# Reading the interface between a nanobody and a head decoration protein

The target was a head decoration protein from Oxalobacteraceae, possibly a single domain of it, and the binder was a nanobody.

Target sequence: MTDYTKAAARADASLRRKGGLVTLRRETQPDYDPGTGGPVPGTGGQADYIGTGVKLNYNQDDIDGTLIKQGDQQLLLSPLQRDGTKMPTPSTSDTVLIGAKAYTIADVINLEPTDVALLYTLQLRGV

Starting nanobody: QVQLVESGGGLVQPGGSLRLSCVASGFKKSFIPMNWFRQAPGKEREFVAGVIPQFDIGYYADSVKGRFTVSRDDAKNTVYLQMNSLKPEDTGVYYCKRIRSKGGRTLWGQGTQVTVSS

Co-folded model of the target and the binder:
């Protein structure tokens, strides 16, 4: 076992000290019931994952192949939820909620050199 | 054009120290994670060390933990690898690698040779 779990905990601790509450919101489609020809009741819906993050401005252009638009913001997101469980790897189909504002995710950098995520870096775009 | 350039390699005796640099050109002051890898003769590239952006938190392969230290200098767009207590087993070409984003491409430097021998 490498030192990655300890590094993830240190990143989370630093984010808790410097940042604030961030919600990762994921939508899932209902399952299909071929017997009825419609959705299976009670499947699908919205899941919220409560974590910690720090928003940063893009003060300078990022030219690593990601298209950065005016108003985009960078989010450093903890690999852990606030309850200590793993933060699911974000995807561009997820929504980020910070305070009263919602953001779409234009890009995700997943720092996960093993099966342990150390940090997520998201390019956020306002709705 | 984005490039990564490693430097600081050389010949050193066992127990010696070297400091490697990886300078990123074409990047703005963005928080893009970078890792160090190495390749010994006849072997595959292996992970050595990395630093979590903004927090200067290093993470390491077991074989180098306690001996190597990573750091960043954002003003110079540079990532460092301080290698102490070097062993013959540390011999190889050391590369820095940008951690790939979903929309980005893998980017490697050309490497710098480190040789640890009597």
């Amino acid at each position: 076992m490498t030192d990655y779990t300890k590094a993830a905990a240190r990143a989370d601790a630093s984010l808790r000290r410097k940042g604030g509450l961030v919600t990762l919101r994921r939508e899932t489609q209902p399952d299909y019931d071929p017997g009825t020809g419609g959705p299976v009741p009670g499947t699908g819906g919205q899941a919220d994952y409560i974590g910690t993050g720090v928003k940063l401005n893009y003060n300078q252009d990022d030219i690593d192949g990601t298209l950065i638009k005016q108003g985009d913001q960078q989010l450093l997101l903890s690999p852990l939820q606030r309850d200590g469980t793993k933060m699911p790897t974000p995807s561009t189909s997820d929504t980020v909620l910070i305070g009263a504002k919602a953001y779409t995710i234009a890009d995700v950098i997943n720092l996960e050199p093993t099966d342990v995520a150390l940090l997520y870096t998201l390019q956020l775009r306002g709705v | 054009q984005v490039q990564l350039v490693e430097s600081g390699g050389g010949l050193v005796q066992p127990g010696g120290s070297l400091r490697l640099s990886c300078v990123a050109s074409g990047f703005k002051k963005s928080f893009i994670p970078m890792n160090w890898f190495r390749q010994a003769p006849g072997k595959e590239r292996e992970f050595v060390a990395g630093v979590i952006p903004q927090f200067d938190i290093g993470y390491y392969a077991d074989s180098v933990k306690g001996r190597f230290t990573v750091s960043r200098d954002d003003a110079k767009n540079t990532v460092y690898l301080q290698m102490n207590s070097l062993k013959p087993e540390d011999t190889g070409v050391y590369y820095c690698k940008r951690i790939r984003s979903k929309g980005g491409r893998t980017l490697w430097g050309q490497g710098t040779q480190v040789t640890v021998s009597s």

Residues are numbered sequentially along each chain, without an antibody numbering scheme. Every structure here was predicted, and every effect rests on a model's score for the interface, so nothing was measured.

In the starting design, CDR2 lay against the target's N-terminal helix and neighboring strands. Binder F55 rested on target S14, L15 and L76, and binder I57 on A7, R10 and A11. Binder I52 covered target L111 and L119, while binder Y59 reached Y4, L111, P113 and L118. In CDR3, I99 touched target L111, and S101 lay against target I109 and hydrogen bonded to D107. CDR1 contributed K28, against target Q60, and F31, against L56 and Q74. Framework residues met the start of the target chain.

Each round mutated the best design so far, called the baseline, and was compared with it.

## Round 1: G103R

G103R, in CDR3, was predicted to improve binding and entered the baseline. Neither the glycine nor the arginine held a steady contact with the target, so the contacts did not explain the gain. Replacing glycine restricts a loop's flexibility, which may have mattered.

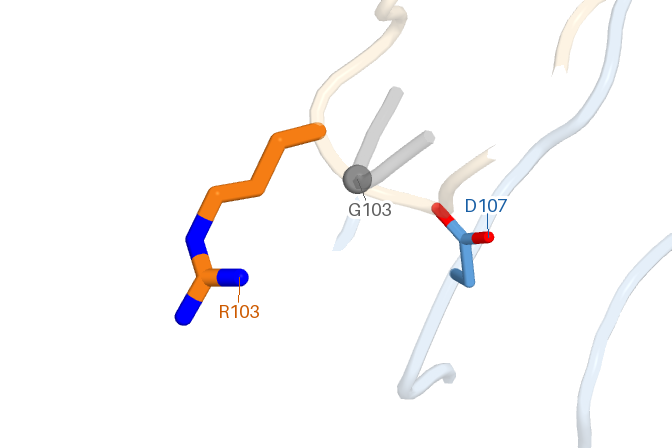
G103R near target D107, with the old side chain in gray, the new one in orange and target residues in blue. Here and below, any dashes link polar atoms that lie close in one sampled model; only those that persist from model to model count as bonds in the text.

## Round 2: F55Q

The CDR2 mutation F55Q was strongly disfavored by the calculation and was dropped. The phenylalanine had covered target A11, S14 and L15 on the helix, whereas the variant could not be placed reliably. Glutamine is polar and lacks the broad face of a ring, so the likely cause was the loss of nonpolar cover over this patch.

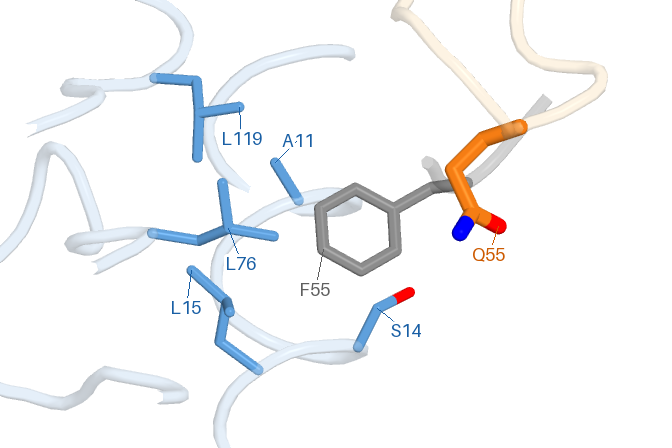
F55Q laid onto the earlier design's pose, with target A11, S14, L15, L76 and L119.

## Round 3: K29R, G58D, I99S and S101L

Together, K29R, G58D, I99S and S101L were inferior by the score, and none was kept. Binder K29 had had no steady partner, the backbone of G58 had hydrogen bonded to target R10, and I99 and S101 had grazed target I109 and D107, respectively. The variant's placement was uncertain. With changes in all three CDRs, the loss could not be assigned to any one.

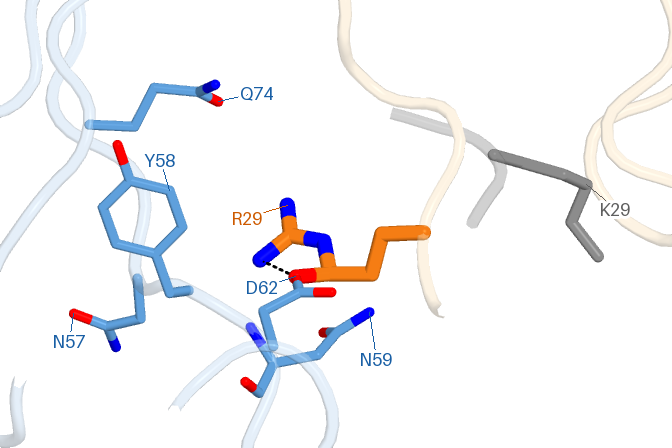
K29R with target N57, Y58, N59, D62 and Q74.

## Round 4: Q54F and F55K

The CDR2 pair Q54F and F55K was predicted to impair binding, leaving the baseline unchanged. Binder Q54 had rested on target L76, and the new ring spread further, over S14, L15, K18, V54 and L76. The backbone of binder K29 also gained a hydrogen bond to target N59.

Lysine at 55, however, kept only S14 of the old helix contacts and put a positive charge near target R17 and K18. Repulsion and the lost ring plausibly outweighed what F54 added, although the two mutations were not separated.

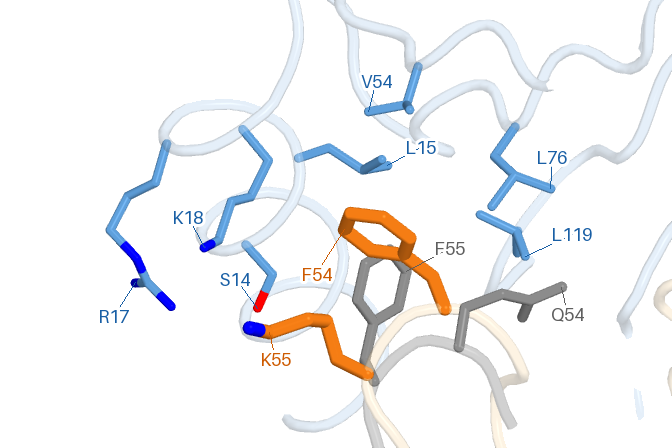
Q54F and F55K with target S14, L15, R17, K18, V54, L76 and L119.

## Round 5: K102T

The calculation favored K102T in CDR3, and it was carried forward. The lysine had only brushed target D107. Threonine nestled against target T92 and V108, hydrogen bonded to D107 through its backbone, and engaged the V108 backbone with both its own backbone and its hydroxyl. A short, beta-branched polar residue suits the edge of a strand, which probably helped CDR3 settle there.

Binder R103 now also leaned on target D107 and made a backbone hydrogen bond to it. In CDR1, F31 gained target Y58, while K28 left target D61.

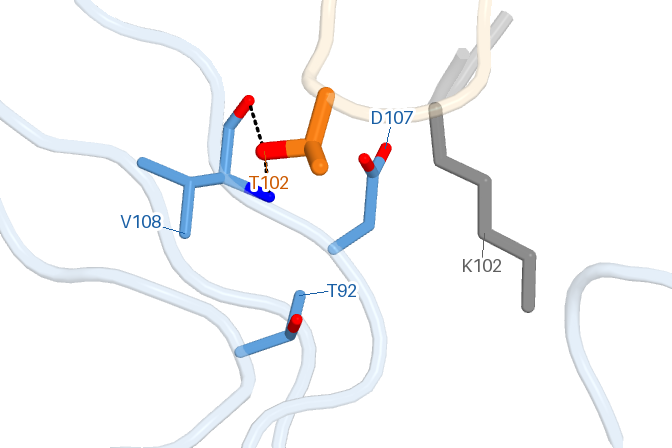
K102T with target T92, D107 and V108, the old binder laid onto the new pose.

## Round 6: F55E, G58Q, Y59V and S101T

The combination of F55E, G58Q, Y59V and S101T was far inferior by the score and was discarded. No dependable binding mode emerged. In the baseline, binder F55 had covered target A11, S14, L15 and L119, and binder Y59 had spanned Y4, L111, P113 and L118. Binder G58 had lain at the fringe of target D3 and R10, and S101 had hydrogen bonded to D107. Removing both aromatic rings from a largely nonpolar surface was a plausible cause, but the round isolated neither.

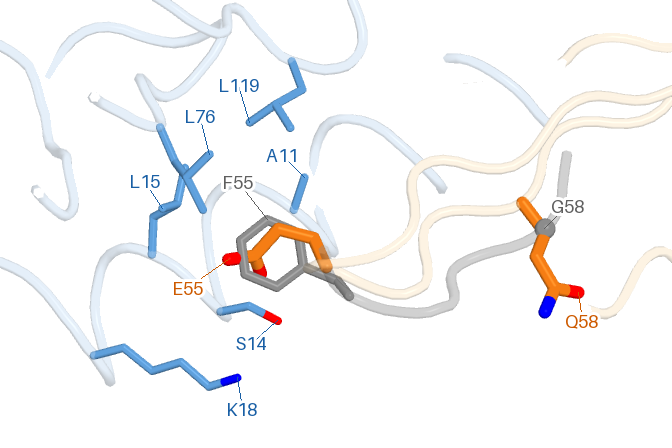
F55E and G58Q laid onto the earlier design's pose, with target A11, S14, L15, K18, L76 and L119.

## Round 7: K28R, N35K, I99P and S101K

K28R, N35K, I99P and S101K were jointly predicted to impair binding severely, so the baseline stood. Again the model found no convincing placement. Binder K28 had had slight contact with target D62, and N35 with L111 and P113. In CDR3, I99 had sat on target I109 and L111, and S101 had bonded to D107. Proline may have distorted the loop, or the lysines may have crowded nonpolar surface; the round could not distinguish these explanations.

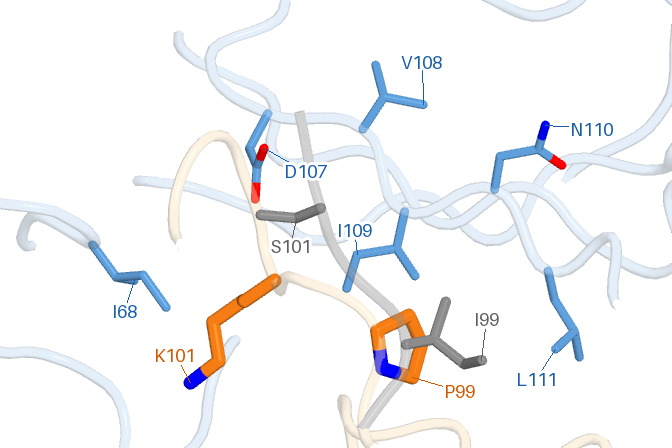
S101K and I99P laid onto the earlier design's pose, with target I68, D107, V108, I109, N110 and L111.

## Round 8: S101I

On its own, S101I was heavily disfavored by the calculation and was not retained. The serine's hydrogen bond to target D107 disappeared, and the isoleucine lay against Q74 and T121 in a shifted pose. Binder T102 picked up target I68, but F31 lost Y58 and Q74, and P33 lost L111. This loop arrangement apparently could not take a bulkier, nonpolar residue without disturbing other contacts.

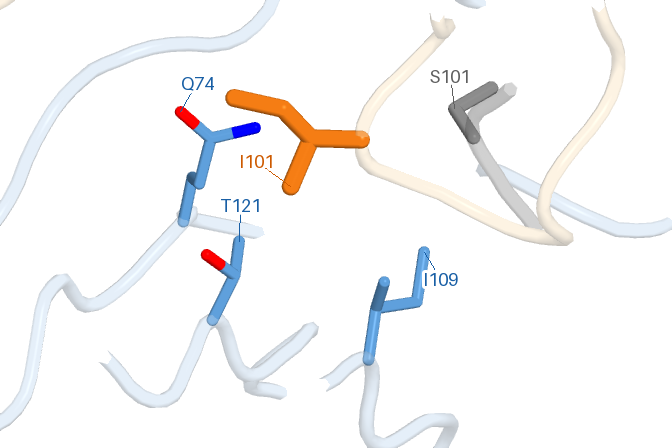
S101I with target Q74, I109 and T121, the old binder laid onto the new pose.

## Round 9: G58T and G104S

G58T in CDR2 and G104S in CDR3 were together superior by the score, and both joined the baseline. Position 58 stayed at the margin of target D3 and R10, and position 104 had no steady contact before or after. Elsewhere, binder F47 gained target T114, binder Y59 traded L111 for A7, and F31 lost Y58 and Q74. These mixed changes offered no clear explanation, though replacing glycines may have steadied the loops.

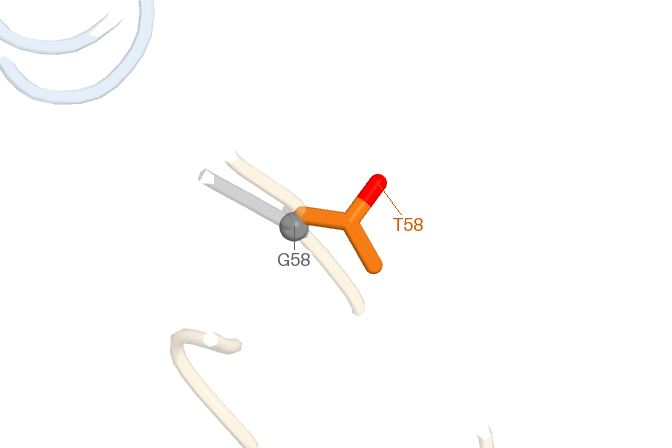
G58T, with no target residue close enough to be drawn.

## Round 10: T102I

T102I was predicted to impair binding, and threonine stayed. Isoleucine preserved the backbone pairing with target V108 and lay against that residue, but it had no hydroxyl to offer the V108 backbone. The contact with target T92 went too, as did the backbone hydrogen bonds from binder positions 102 and 103 to D107. Binder Q54 also lost target L119. In this pose, threonine's polar bonding seemed to be worth more than extra hydrocarbon.

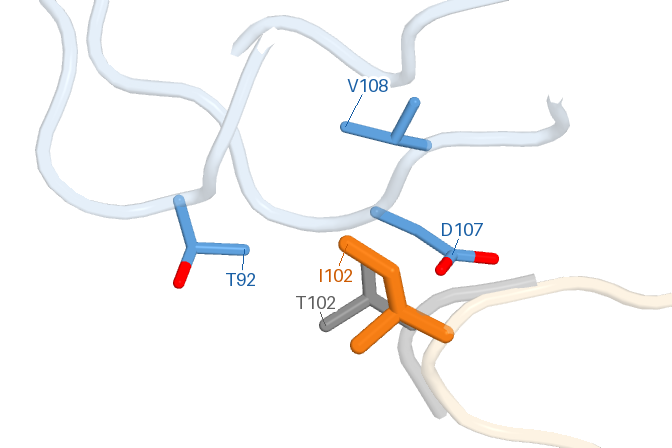
T102I with target T92, D107 and V108.

## Round 11: S101I and T102I

Combined, S101I and T102I were far inferior by the score and were set aside. The pose moved, and the hydrogen bonds from both positions to target D107 and V108 vanished. Binder I101 only skimmed target I109, while I102 went to I68. Binder F55 gained target L76 and Y59 regained L111, but F47 lost T114, I52 lost L118 and Q54 lost L119. The loop appeared to have given up its polar anchor for little new packing.

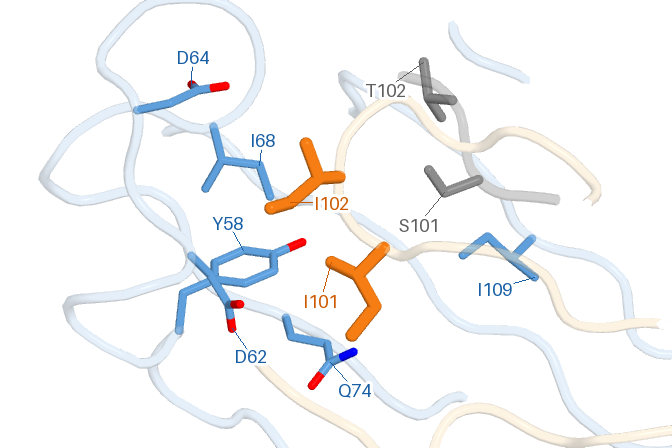
T102I and S101I with target Y58, D62, D64, I68, Q74 and I109, the old binder laid onto the new pose.

## Round 12: S101I

Made on the round 9 baseline, S101I was predicted to impair binding sharply and was rejected. Isoleucine kept the serine's contact with target I109 and added Y58 and I68, but lost the hydrogen bond to D107. As the pose shifted, the backbone of binder T58 bonded to target R10, while binder F47, I52 and Q54 lost the same partners as in round 11. More nonpolar contact at one position evidently did not ensure a better interface overall.

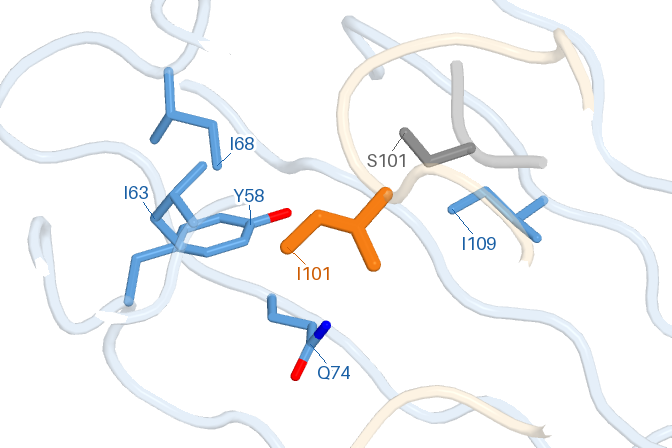
S101I with target Y58, I63, I68, Q74 and I109, the old binder laid onto the new pose.

## Round 13: K29R, R100G, S101I and T102I

The set K29R, R100G, S101I and T102I was favored by the calculation and became the baseline. In a shifted pose, the two isoleucines exchanged the old hydrogen bonds for broad packing: I101 against target Y58, D62 and I68, and I102 against L67, I68, D107 and Q123. Positions 29 and 100 remained peripheral, the first moving from target D62 to N59 and the second keeping only a light touch on I109.

Binder K28 formed a salt bridge with target D61, and the backbones of binder T58 and A61 bonded to target R10 and Y4. Binder I52 lost target L118, and Q54 lost L76 and L119.

Round 11 had placed the same isoleucines on the same baseline, so the reversal came from K29R, R100G or both. One reasonable inference is that glycine let CDR3 bend enough to seat the isoleucines around target I68, but R100G was never tested alone.

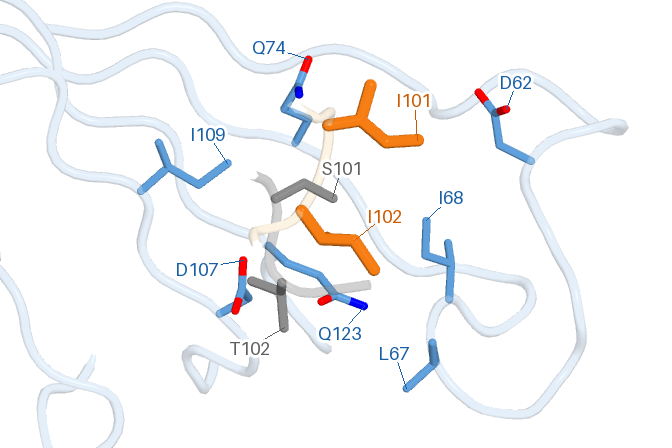
T102I and S101I with target D62, L67, I68, Q74, D107, I109 and Q123, the old binder laid onto the new pose.

## Round 14: I57F

I57F in CDR2 was inferior by the score, so isoleucine remained. Both side chains lay on target A7, R10 and A11, meaning that the ring found no new partner. Binder R29 gained packing with target N59 and Q54 with L76, but F55 lost L119 and Y59 lost Y4. The larger side chain may have nudged its aromatic neighbors out of place.

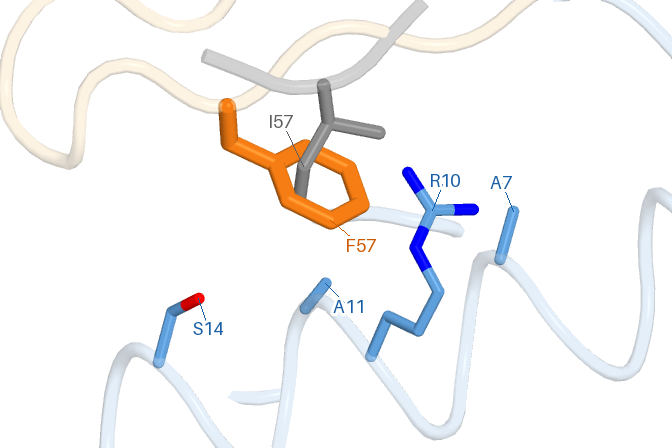
I57F with target A7, R10, A11 and S14.

## Round 15: K28T, P33A, Q54I and T106V

K28T, P33A, Q54I and T106V together were predicted to improve binding, and all were adopted. Threonine at 28 gave up the salt bridge to target D61, alanine at 33 kept the proline's contact with L111, and position 106 still had no steady partner. Isoleucine at 54 lightly touched target K18 and L76, as glutamine had, and also L56.

Binder S30 gained hydrogen bonds to target N59 and D62, while Y59 lost Y4 and I99 lost L111. A better seating of CDR1 may have produced the gain, though no single mutation could be credited.

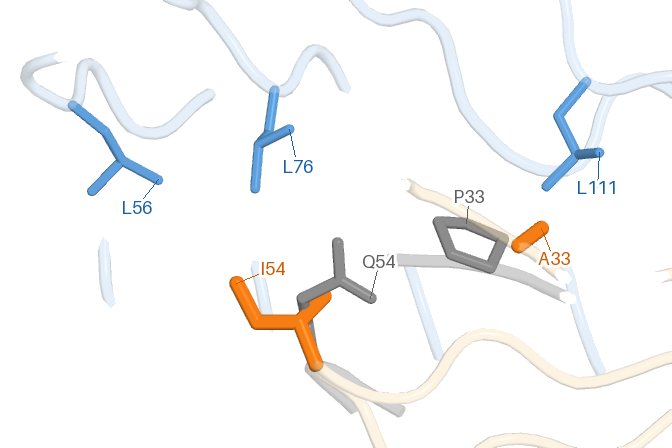
Q54I and P33A with target L56, L76 and L111.

## Round 16: I54W

I54W in CDR2 left the score essentially unchanged and was not taken up. Tryptophan sat more fully on target L56 and L76 than isoleucine had, but binder Y59 lost target A7. The site seemed to have room for a large ring without rewarding it.

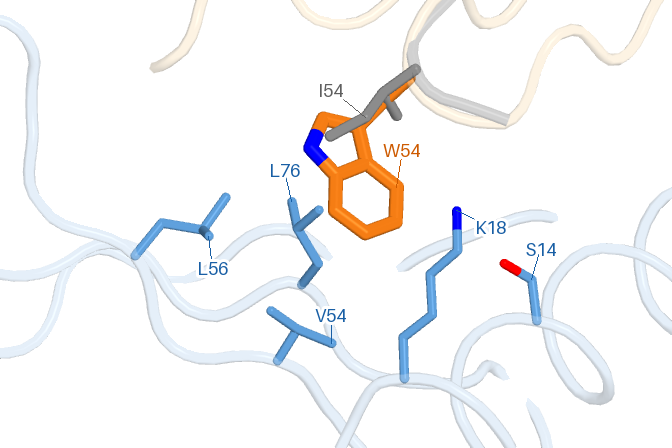
I54W with target S14, K18, V54, L56 and L76.

## The resulting design

The round 15 design was the best overall. It was far superior to the start by the score, and its interface was predicted with confidence.

Final nanobody: QVQLVESGGGLVQPGGSLRLSCVASGFTRSFIAMNWFRQAPGKEREFVAGVIPIFDITYYADSVKGRFTVSRDDAKNTVYLQMNSLKPEDTGVYYCKRIGIIRSRVLWGQGTQVTVSS

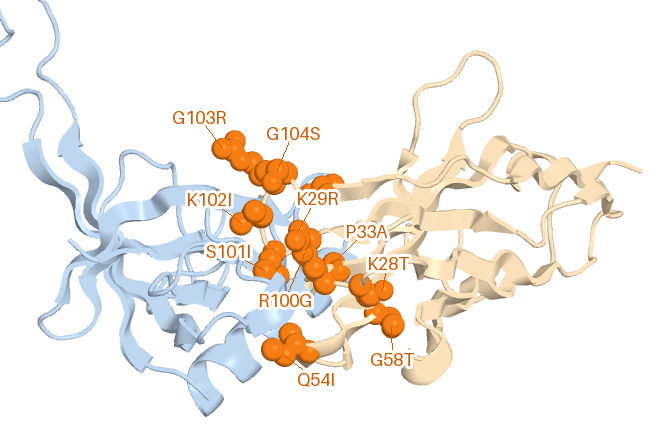
The final complex, with the target in pale blue, the binder in pale orange and side chains that differ from the start as orange spheres.

## What this target wants from a binder

The predictions favor nonpolar cover over the target's helix and adjacent strands. Binder F55 supplied an aromatic ring for target A11, S14, L15 and L119, and every variant with a polar or charged residue there fared worse. Positive charge looked ill suited near target R17 and K18. At binder position 57, isoleucine was preferred to phenylalanine over target A7, R10 and A11. Binder Y59 and F47 added aromatic contacts around target P113, with A33 and I52 on L111. Position 54 accepted isoleucine or tryptophan about equally.

For CDR3, the predictions favor either of two arrangements. One used small hydroxyl residues, S101 and T102, to bond with target D107 and V108. The other, found in the best design, packed isoleucines at both positions around target I68, with I99 on target I109. Those isoleucines were favored only alongside R100G and K29R, so introducing them without that context is best avoided.

Polar partners for the target's acidic residues completed the modelled interface. Binder R103 paired with target D107, R105 with D64 and K65 with D3, while S30 hydrogen bonded to target N59 and D62. Their separate contributions were not established, but they suggest keeping positive or hydrogen-bonding side chains around the nonpolar center.